Side-chain swaps in a nanobody against a winged helix-turn-helix regulator

The starting design was a nanobody modelled against a winged helix-turn-helix transcriptional regulator from Pseudomonadota. Its three binding loops, the CDRs, lay across two target helices and a neighbouring loop and strand.

Target sequence: MSDSKICEYLDDIRTINVFDQQCAGHMLINHIADKWTLLVIFSLCQGVKRHSQIMAQIQGISPKMLTQTLRKLEAAGLVSREAFAEVPPRVEYRLTEIGESLASPLASLCSWAEDNYSTIKAMWDSHVPAENVA

Starting design: QVQLVESGGGLVQAEGSLRLSCLVSGDVFRYASMGWYRQAPGKQREFVARIYILGGTEYADSVRGRFTISKDNSKKTLYLQMGSLQPEDTAVYYCRLISIKVYWGQGTQVTVSS

Modelled complex:
Amino acid sequence: MSDSKICEYLDDIRTINVFDQQCAGHMLINHIADKWTLLVIFSLCQGVKRHSQIMAQIQGISPKMLTQTLRKLEAAGLVSREAFAEVPPRVEYRLTEIGESLASPLASLCSWAEDNYSTIKAMWDSHVPAENVA
Amino acid sequence: QVQLVESGGGLVQAEGSLRLSCLVSGDVFRYASMGWYRQAPGKQREFVARIYILGGTEYADSVRGRFTISKDNSKKTLYLQMGSLQPEDTAVYYCRLISIKVYWGQGTQVTVSS
Repeated sequence: MSDSKICEYLDDIRTINVFDQQCAGHMLINHIADKWTLLVIFSLCQGVKRHSQIMAQIQGISPKMLTQTLRKLEAAGLVSREAFAEVPPRVEYRLTEIGESLASPLASLCSWAEDNYSTIKAMWDSHVPAENVA
Repeated sequence: QVQLVESGGGLVQAEGSLRLSCLVSGDVFRYASMGWYRQAPGKQREFVARIYILGGTEYADSVRGRFTISKDNSKKTLYLQMGSLQPEDTAVYYCRLISIKVYWGQGTQVTVSS
């Protein structure tokens, strides 16, 4: 039997332990807690988009990285892909219902970051890396 | 607790207009996607319109150009402005909100007479 059953077996217990590799929270963090995944989810919070529209919004993402990220999100059930029979074919991406439910707390995190950015930036600017201090 | 309360339904003549409202209680409105669905007697509930967390909108083909979804963050209210109503629009209309959880209202009846 897999160790993942420990989390399911304890679902009556309202303790979340993200440090336990067998718990759903830890597994989810492993799959979605990277910059590109979060930015793609946030881009789709604006509505349905094509690959090129997502790529234009996310500075520094390569076409390969965006394709891999969309494929991962589709496989996780967070994003759906729809192809329309046109010439050339039009492909659109959108958040699924579960994807939108994840995007909600992410939007709150971004709001927190915007509210606190000037404080955080002031701290960053006062902490000059050691190699830059003579 | 999160609760969704629809209002504004009623009886209207064909080609008329109605505005549905969905008042959201609880601290989830600002970062939620929301939408309207409808269910006619004997039919499955169908998508009508949605507004994404960051404001993009989407409409069912059957209502595009006639219906407008919008929200007012200060009033915590989702709206559906319905114009050029036809008897086929007769249904119970449901508000849906997606945050960490999915919430549904109780529905409001819209009846379009010919």

Residues are numbered sequentially along each chain, not by an antibody scheme. In CDR1, Tyr31 rested on the target helix bearing Ala107 and Ser111, and Ser33 hydrogen-bonded to target Glu100. CDR2 paired its backbone with target Cys45 and Gln46 and formed salt bridges to Glu100 and Arg94, while CDR3 covered the target from Glu97 to Pro105. All structures and binding effects described here were computed, not measured.

The first candidate, Glu58Trp, came out behind the starting design in predicted affinity. Binder Glu58 had formed a salt bridge with target Arg94, whereas the tryptophan leaned on target Val48. The new hydrophobic contact apparently did not repay the lost charge pair, and Glu58 stayed.

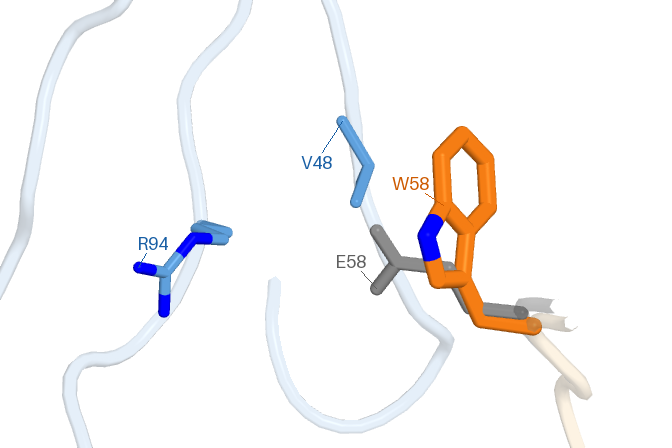
Glu58Trp beside target Val48 and Arg94, with the old side chain in gray, the new one in orange and target residues in blue. These views use one predicted model apiece and draw its polar contacts as dashes; the text counts only contacts that most of the models share.

When Tyr31Thr/Ser33Asn was introduced, the computed verdict for binding was essentially no change. Thr31 kept the backbone hydrogen bond to target Ser104 and the contact with Ala107, but no longer reached Ser108 or Ser111. Asn33 preserved the hydrogen bond to target Glu100 and also packed against it. A gain may have offset a loss, but the swaps were not separated, and neither was kept.

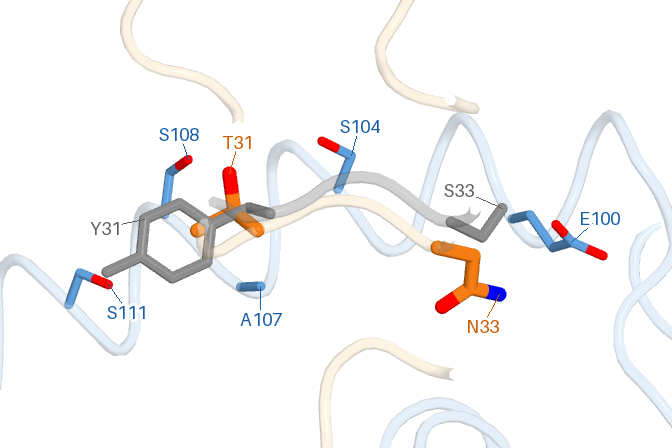
Tyr31Thr/Ser33Asn with target Glu100, Ser104, Ala107, Ser108 and Ser111.

Predicted binding after Ser33Tyr was greatly reduced. The small serine had hydrogen-bonded to target Glu100, and with tyrosine the binder could not be placed reliably. The ring may have been too large for the space, though there were no trustworthy contacts to confirm this. The starting design remained the running best.

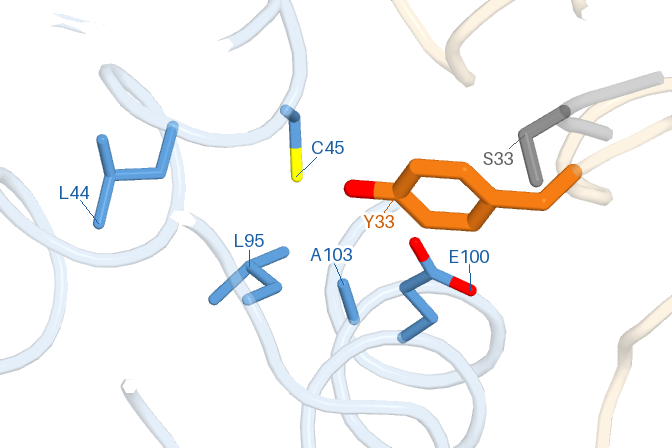
Ser33Tyr with target Leu44, Cys45, Leu95, Glu100 and Ala103.

In the model, Tyr52Trp made the binder stickier toward the target. The CDR2 tyrosine had touched target Gly47 and Glu100, and the tryptophan kept both while extending to Gln46, Val48 and Arg94. Its broader ring probably covered the surface between the target's loop and strand more fully. This candidate became the running best.

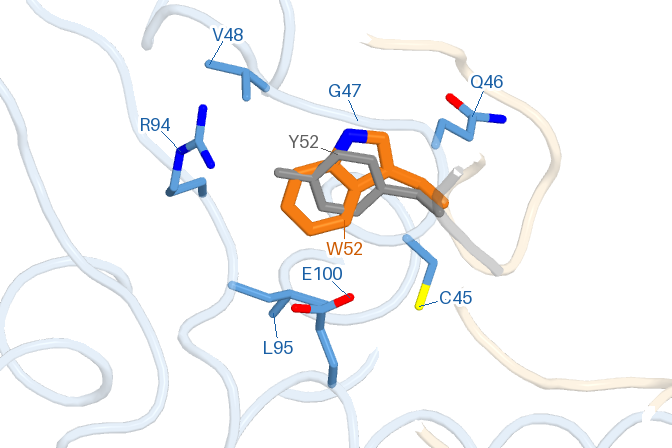
Tyr52Trp with target Gln46, Gly47, Val48, Arg94 and Glu100.

Set against that running best, Tyr31Phe/Arg50Lys came out ahead in predicted affinity. Phe31 gave up a hydrogen bond to target Ser111 but still lay on Ala107, Ser108 and Ser111. In CDR2, Lys50 formed a salt bridge with target Glu100 and sat near the like charge of Arg94, just as the arginine had. Binder Ile98 regained a contact with target Glu97. These small differences did not clearly explain the gain, and both swaps were carried forward.

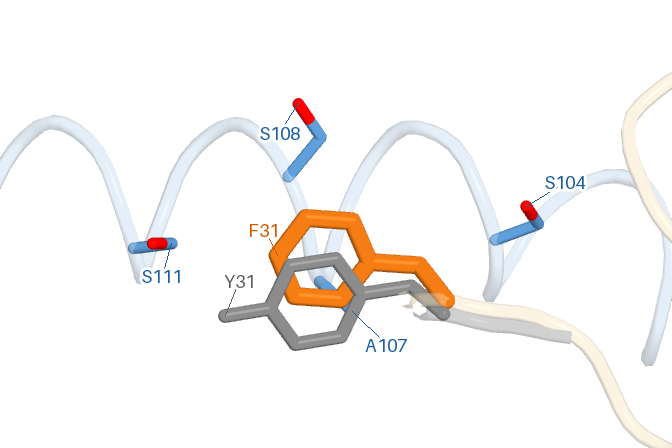
Tyr31Phe with target Ser104, Ala107, Ser108 and Ser111.

With Gly56Lys, the modelled verdict was impaired binding. Binder Gly56 had made a backbone-to-backbone hydrogen bond with target Gln46, while the lysine merely rested against that residue. Glycine can adopt backbone angles that are costly for other residues, and CDR2 may have needed that freedom to make the bond. The swap was dropped.

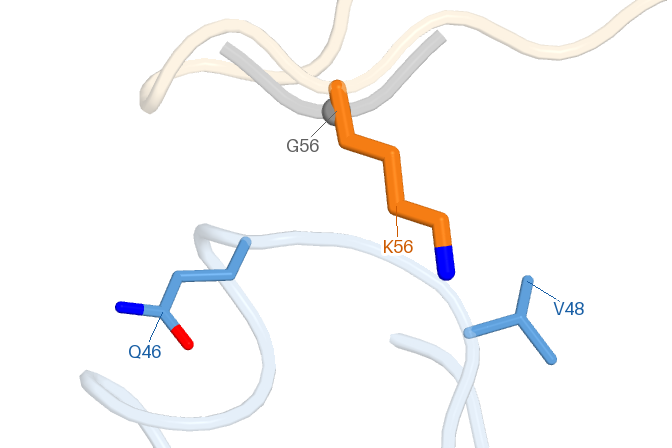
Gly56Lys with target Gln46 and Val48.

Binding after Met34Val/Ile100Thr/Val102Tyr was predicted to improve. In CDR3, Val102 had only grazed target Glu97, but Tyr102 packed against Glu97 and Ser101 and hydrogen-bonded to the latter. Thr100 touched target Pro105 as the isoleucine had, and CDR1 position 34 made no lasting target contact in either form. Elsewhere, binder Lys50 was no longer close to target Arg94, and binder Ser99 lost a hydrogen bond to target Ser104. The tyrosine's reach offered a plausible explanation, but no candidate isolated it. All three swaps entered the running best.

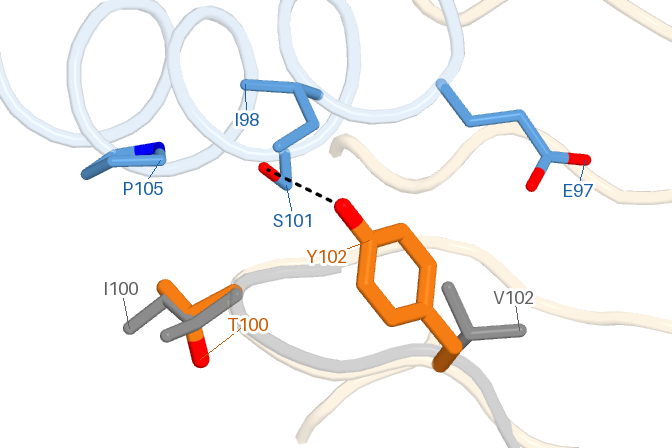
Ile100Thr/Val102Tyr with target Glu97, Ile98, Ser101 and Pro105.

As modelled, Leu54Trp/Ser99Leu left the binder far less sticky. Trp54 retained the leucine's contacts with target Cys45 and Gln46, including the backbone bond, and added Phe42, Ala107 and Cys110. In CDR3, Leu99 only brushed the target, much like the serine before it. The contacts did not explain the large loss, a reminder that touching more of a target need not mean fitting it better. Neither swap was kept.

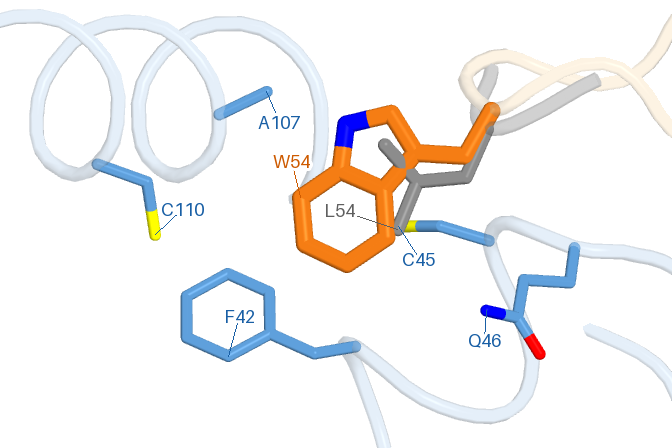
Leu54Trp with target Phe42, Cys45, Gln46, Ala107 and Cys110.

The predicted affinity of Ser33Ile/Trp52Phe/Ser99Leu fell far behind that of the running best. No dependable bound arrangement emerged, so the new contacts could not be read. Isoleucine lacks the hydroxyl that Ser33 had offered target Glu100, and phenylalanine has less surface than Trp52 had spread over the target loop. Either change, or the leucine at the lightly engaged position 99, could have contributed. The candidate was set aside.

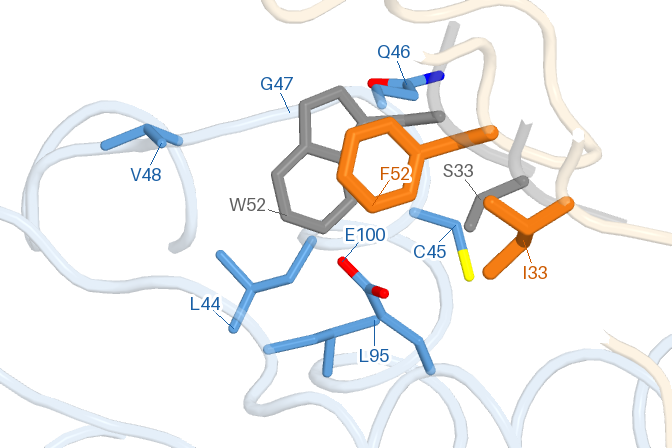
Ser33Ile/Trp52Phe with target Cys45, Gln46, Gly47, Val48 and Glu100.

For Thr100Ser, the computed verdict was no appreciable change in binding. Binder Thr100 had rested on target Pro105, while the serine only skimmed Ser101, Ser104 and Pro105. Losing the methyl group and its packing seemed to matter little, suggesting that this contact bore little of the load. The running best kept threonine.

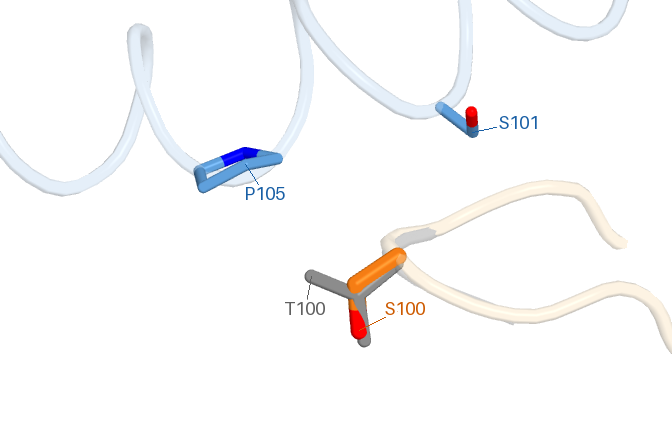
Thr100Ser with target Ser101 and Pro105.

Predicted binding after Ser33Ile alone was sharply reduced. The isoleucine pressed against target Glu100 without the serine's hydrogen bond, and the backbone bond between binder Gly56 and target Gln46 also disappeared. A branched hydrocarbon probably made a poor neighbour for the carboxylate. This fitted the earlier tolerance of asparagine, which was compact and polar enough to keep the bond. Ser33 stayed.

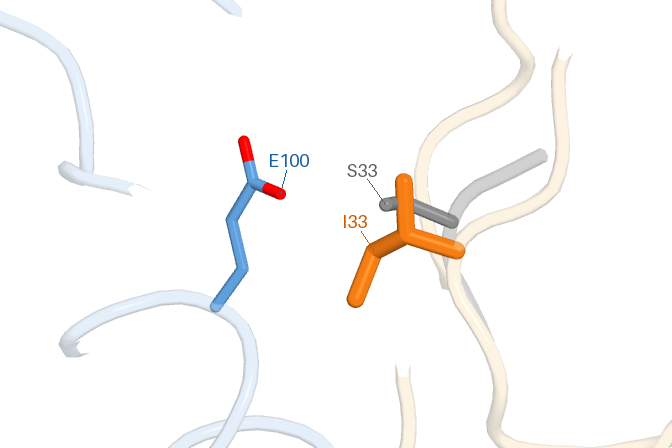
Ser33Ile with target Glu100.

In the prediction, Trp52Ile/Arg96Tyr rendered the binder much less sticky. Ile52 touched only target Cys45, abandoning the tryptophan's broad footprint. In CDR3, Arg96 had formed a salt bridge with target Glu97, whereas the tyrosine found no stable partner. Binder Ile53 also lost its backbone bond to target Cys45, and binder Tyr102 its packing on target Ser101. With both loops disturbed, the loss could not be assigned to one swap, and both were discarded.

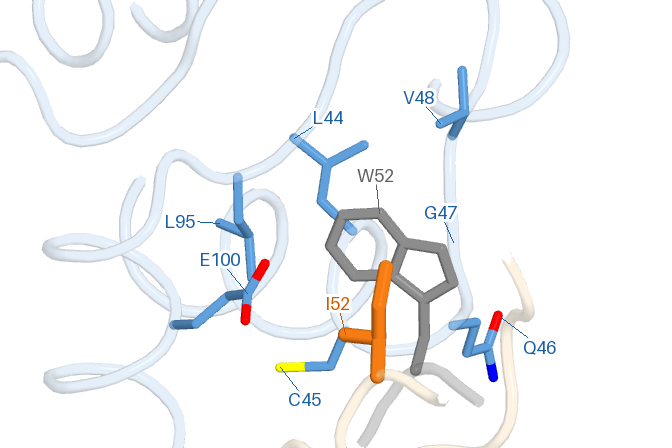
Trp52Ile with target Cys45, Gln46, Gly47, Val48 and Glu100.

Phe31Tyr/Lys50Arg/Trp52Phe came out behind the running best in computed affinity. Tyr31 recovered its hydrogen bond to target Ser111. Arg50 kept the salt bridge to target Glu100 but brought its positive charge near Arg94, and Phe52 held target Gln46 and Gly47 while losing Arg94 and Glu100. The result agreed with the earlier gains from Trp52 and from the Phe31 and Lys50 pair, all of which stayed.

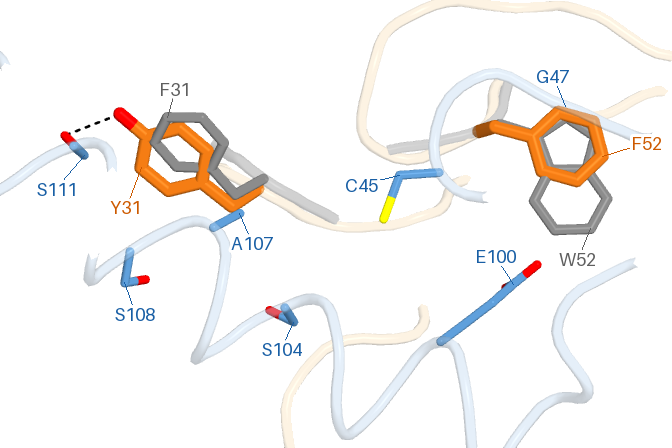
Phe31Tyr/Trp52Phe with target Cys45, Gly47, Glu100, Ser104, Ala107, Ser108 and Ser111.

When Phe31Tyr/Thr100Phe/Tyr102Val was introduced, the predicted verdict was weaker binding. Tyr31 again bonded to target Ser111, and Phe100, despite its size, packed only against target Pro105, as threonine had. Val102 lost the tyrosine's hold on target Ser101 and scarcely reached Glu97. That was consistent with a useful role for Tyr102, though the accompanying swaps prevented a firm attribution. The running best was unchanged.

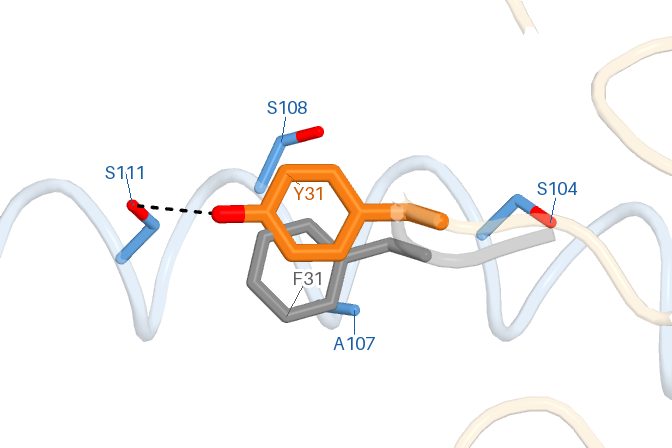
Phe31Tyr with target Ser104, Ala107, Ser108 and Ser111.

Modelled binding after Gly56Ala was reduced. The backbone hydrogen bond to target Gln46 gave way to a glancing contact, and binder Lys50 came close to target Arg94. Since alanine and lysine both lost this bond, the likelier cause was the absence of glycine rather than the charge or length of its replacement. Gly56 was retained.

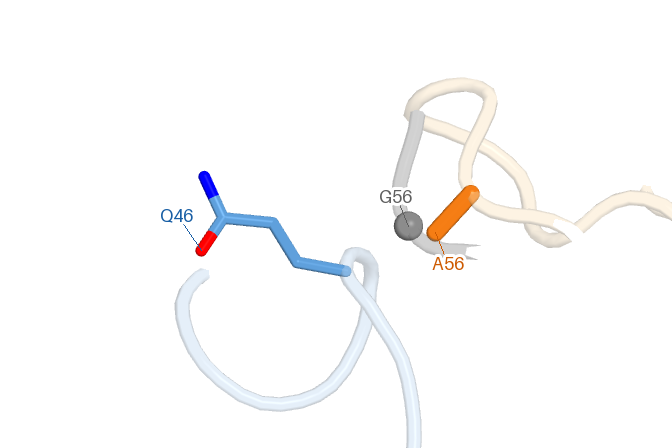
Gly56Ala with target Gln46.

The best design overall carried Tyr31Phe/Met34Val/Arg50Lys/Tyr52Trp/Ile100Thr/Val102Tyr. It was predicted to bind far better than the starting design, with moderate confidence in the modelled interface.

Final design: QVQLVESGGGLVQAEGSLRLSCLVSGDVFRFASVGWYRQAPGKQREFVAKIWILGGTEYADSVRGRFTISKDNSKKTLYLQMGSLQPEDTAVYYCRLISTKYYWGQGTQVTVSS

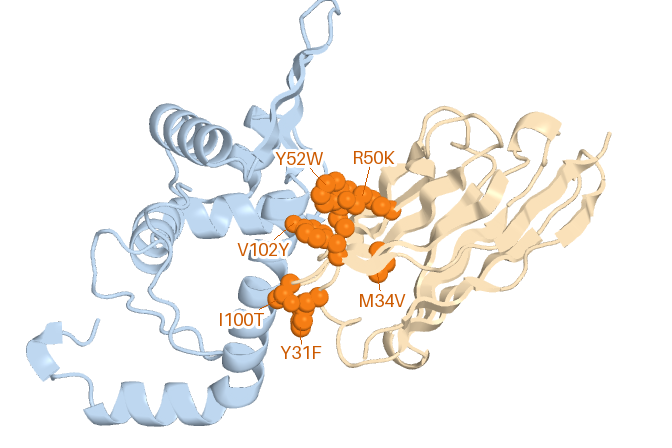
The final complex, with the target in pale blue, the binder in pale orange and the side chains that differ from the start as orange spheres.

Against this target, the predictions favored a binder that met target Glu100 with a small hydrogen-bonding side chain at position 33 and a positive charge at 50. Beside these, they favored the broad ring of Trp52, with Ile53, Leu54 and Gly56 pairing their backbones with target Cys45 and Gln46. Salt bridges flanked this core, from binder Glu58 to target Arg94 and from binder Arg96 to target Glu97. Along the helix, the favored binder placed Phe31 near target Ala107 and Tyr102 at target Ser101, although these, like Lys50, were supported only in combinations. Binder position 100 accepted threonine or serine about equally.

The predictions argued against bulky or hydrophobic side chains at binder position 33, replacing Gly56, shrinking Trp52, and trading a salt bridge for an aromatic ring. They also disfavored enlarging positions 54 and 99 together. Added surface was best supported where, as at position 52, it left the existing hydrogen bonds and charge pairs intact.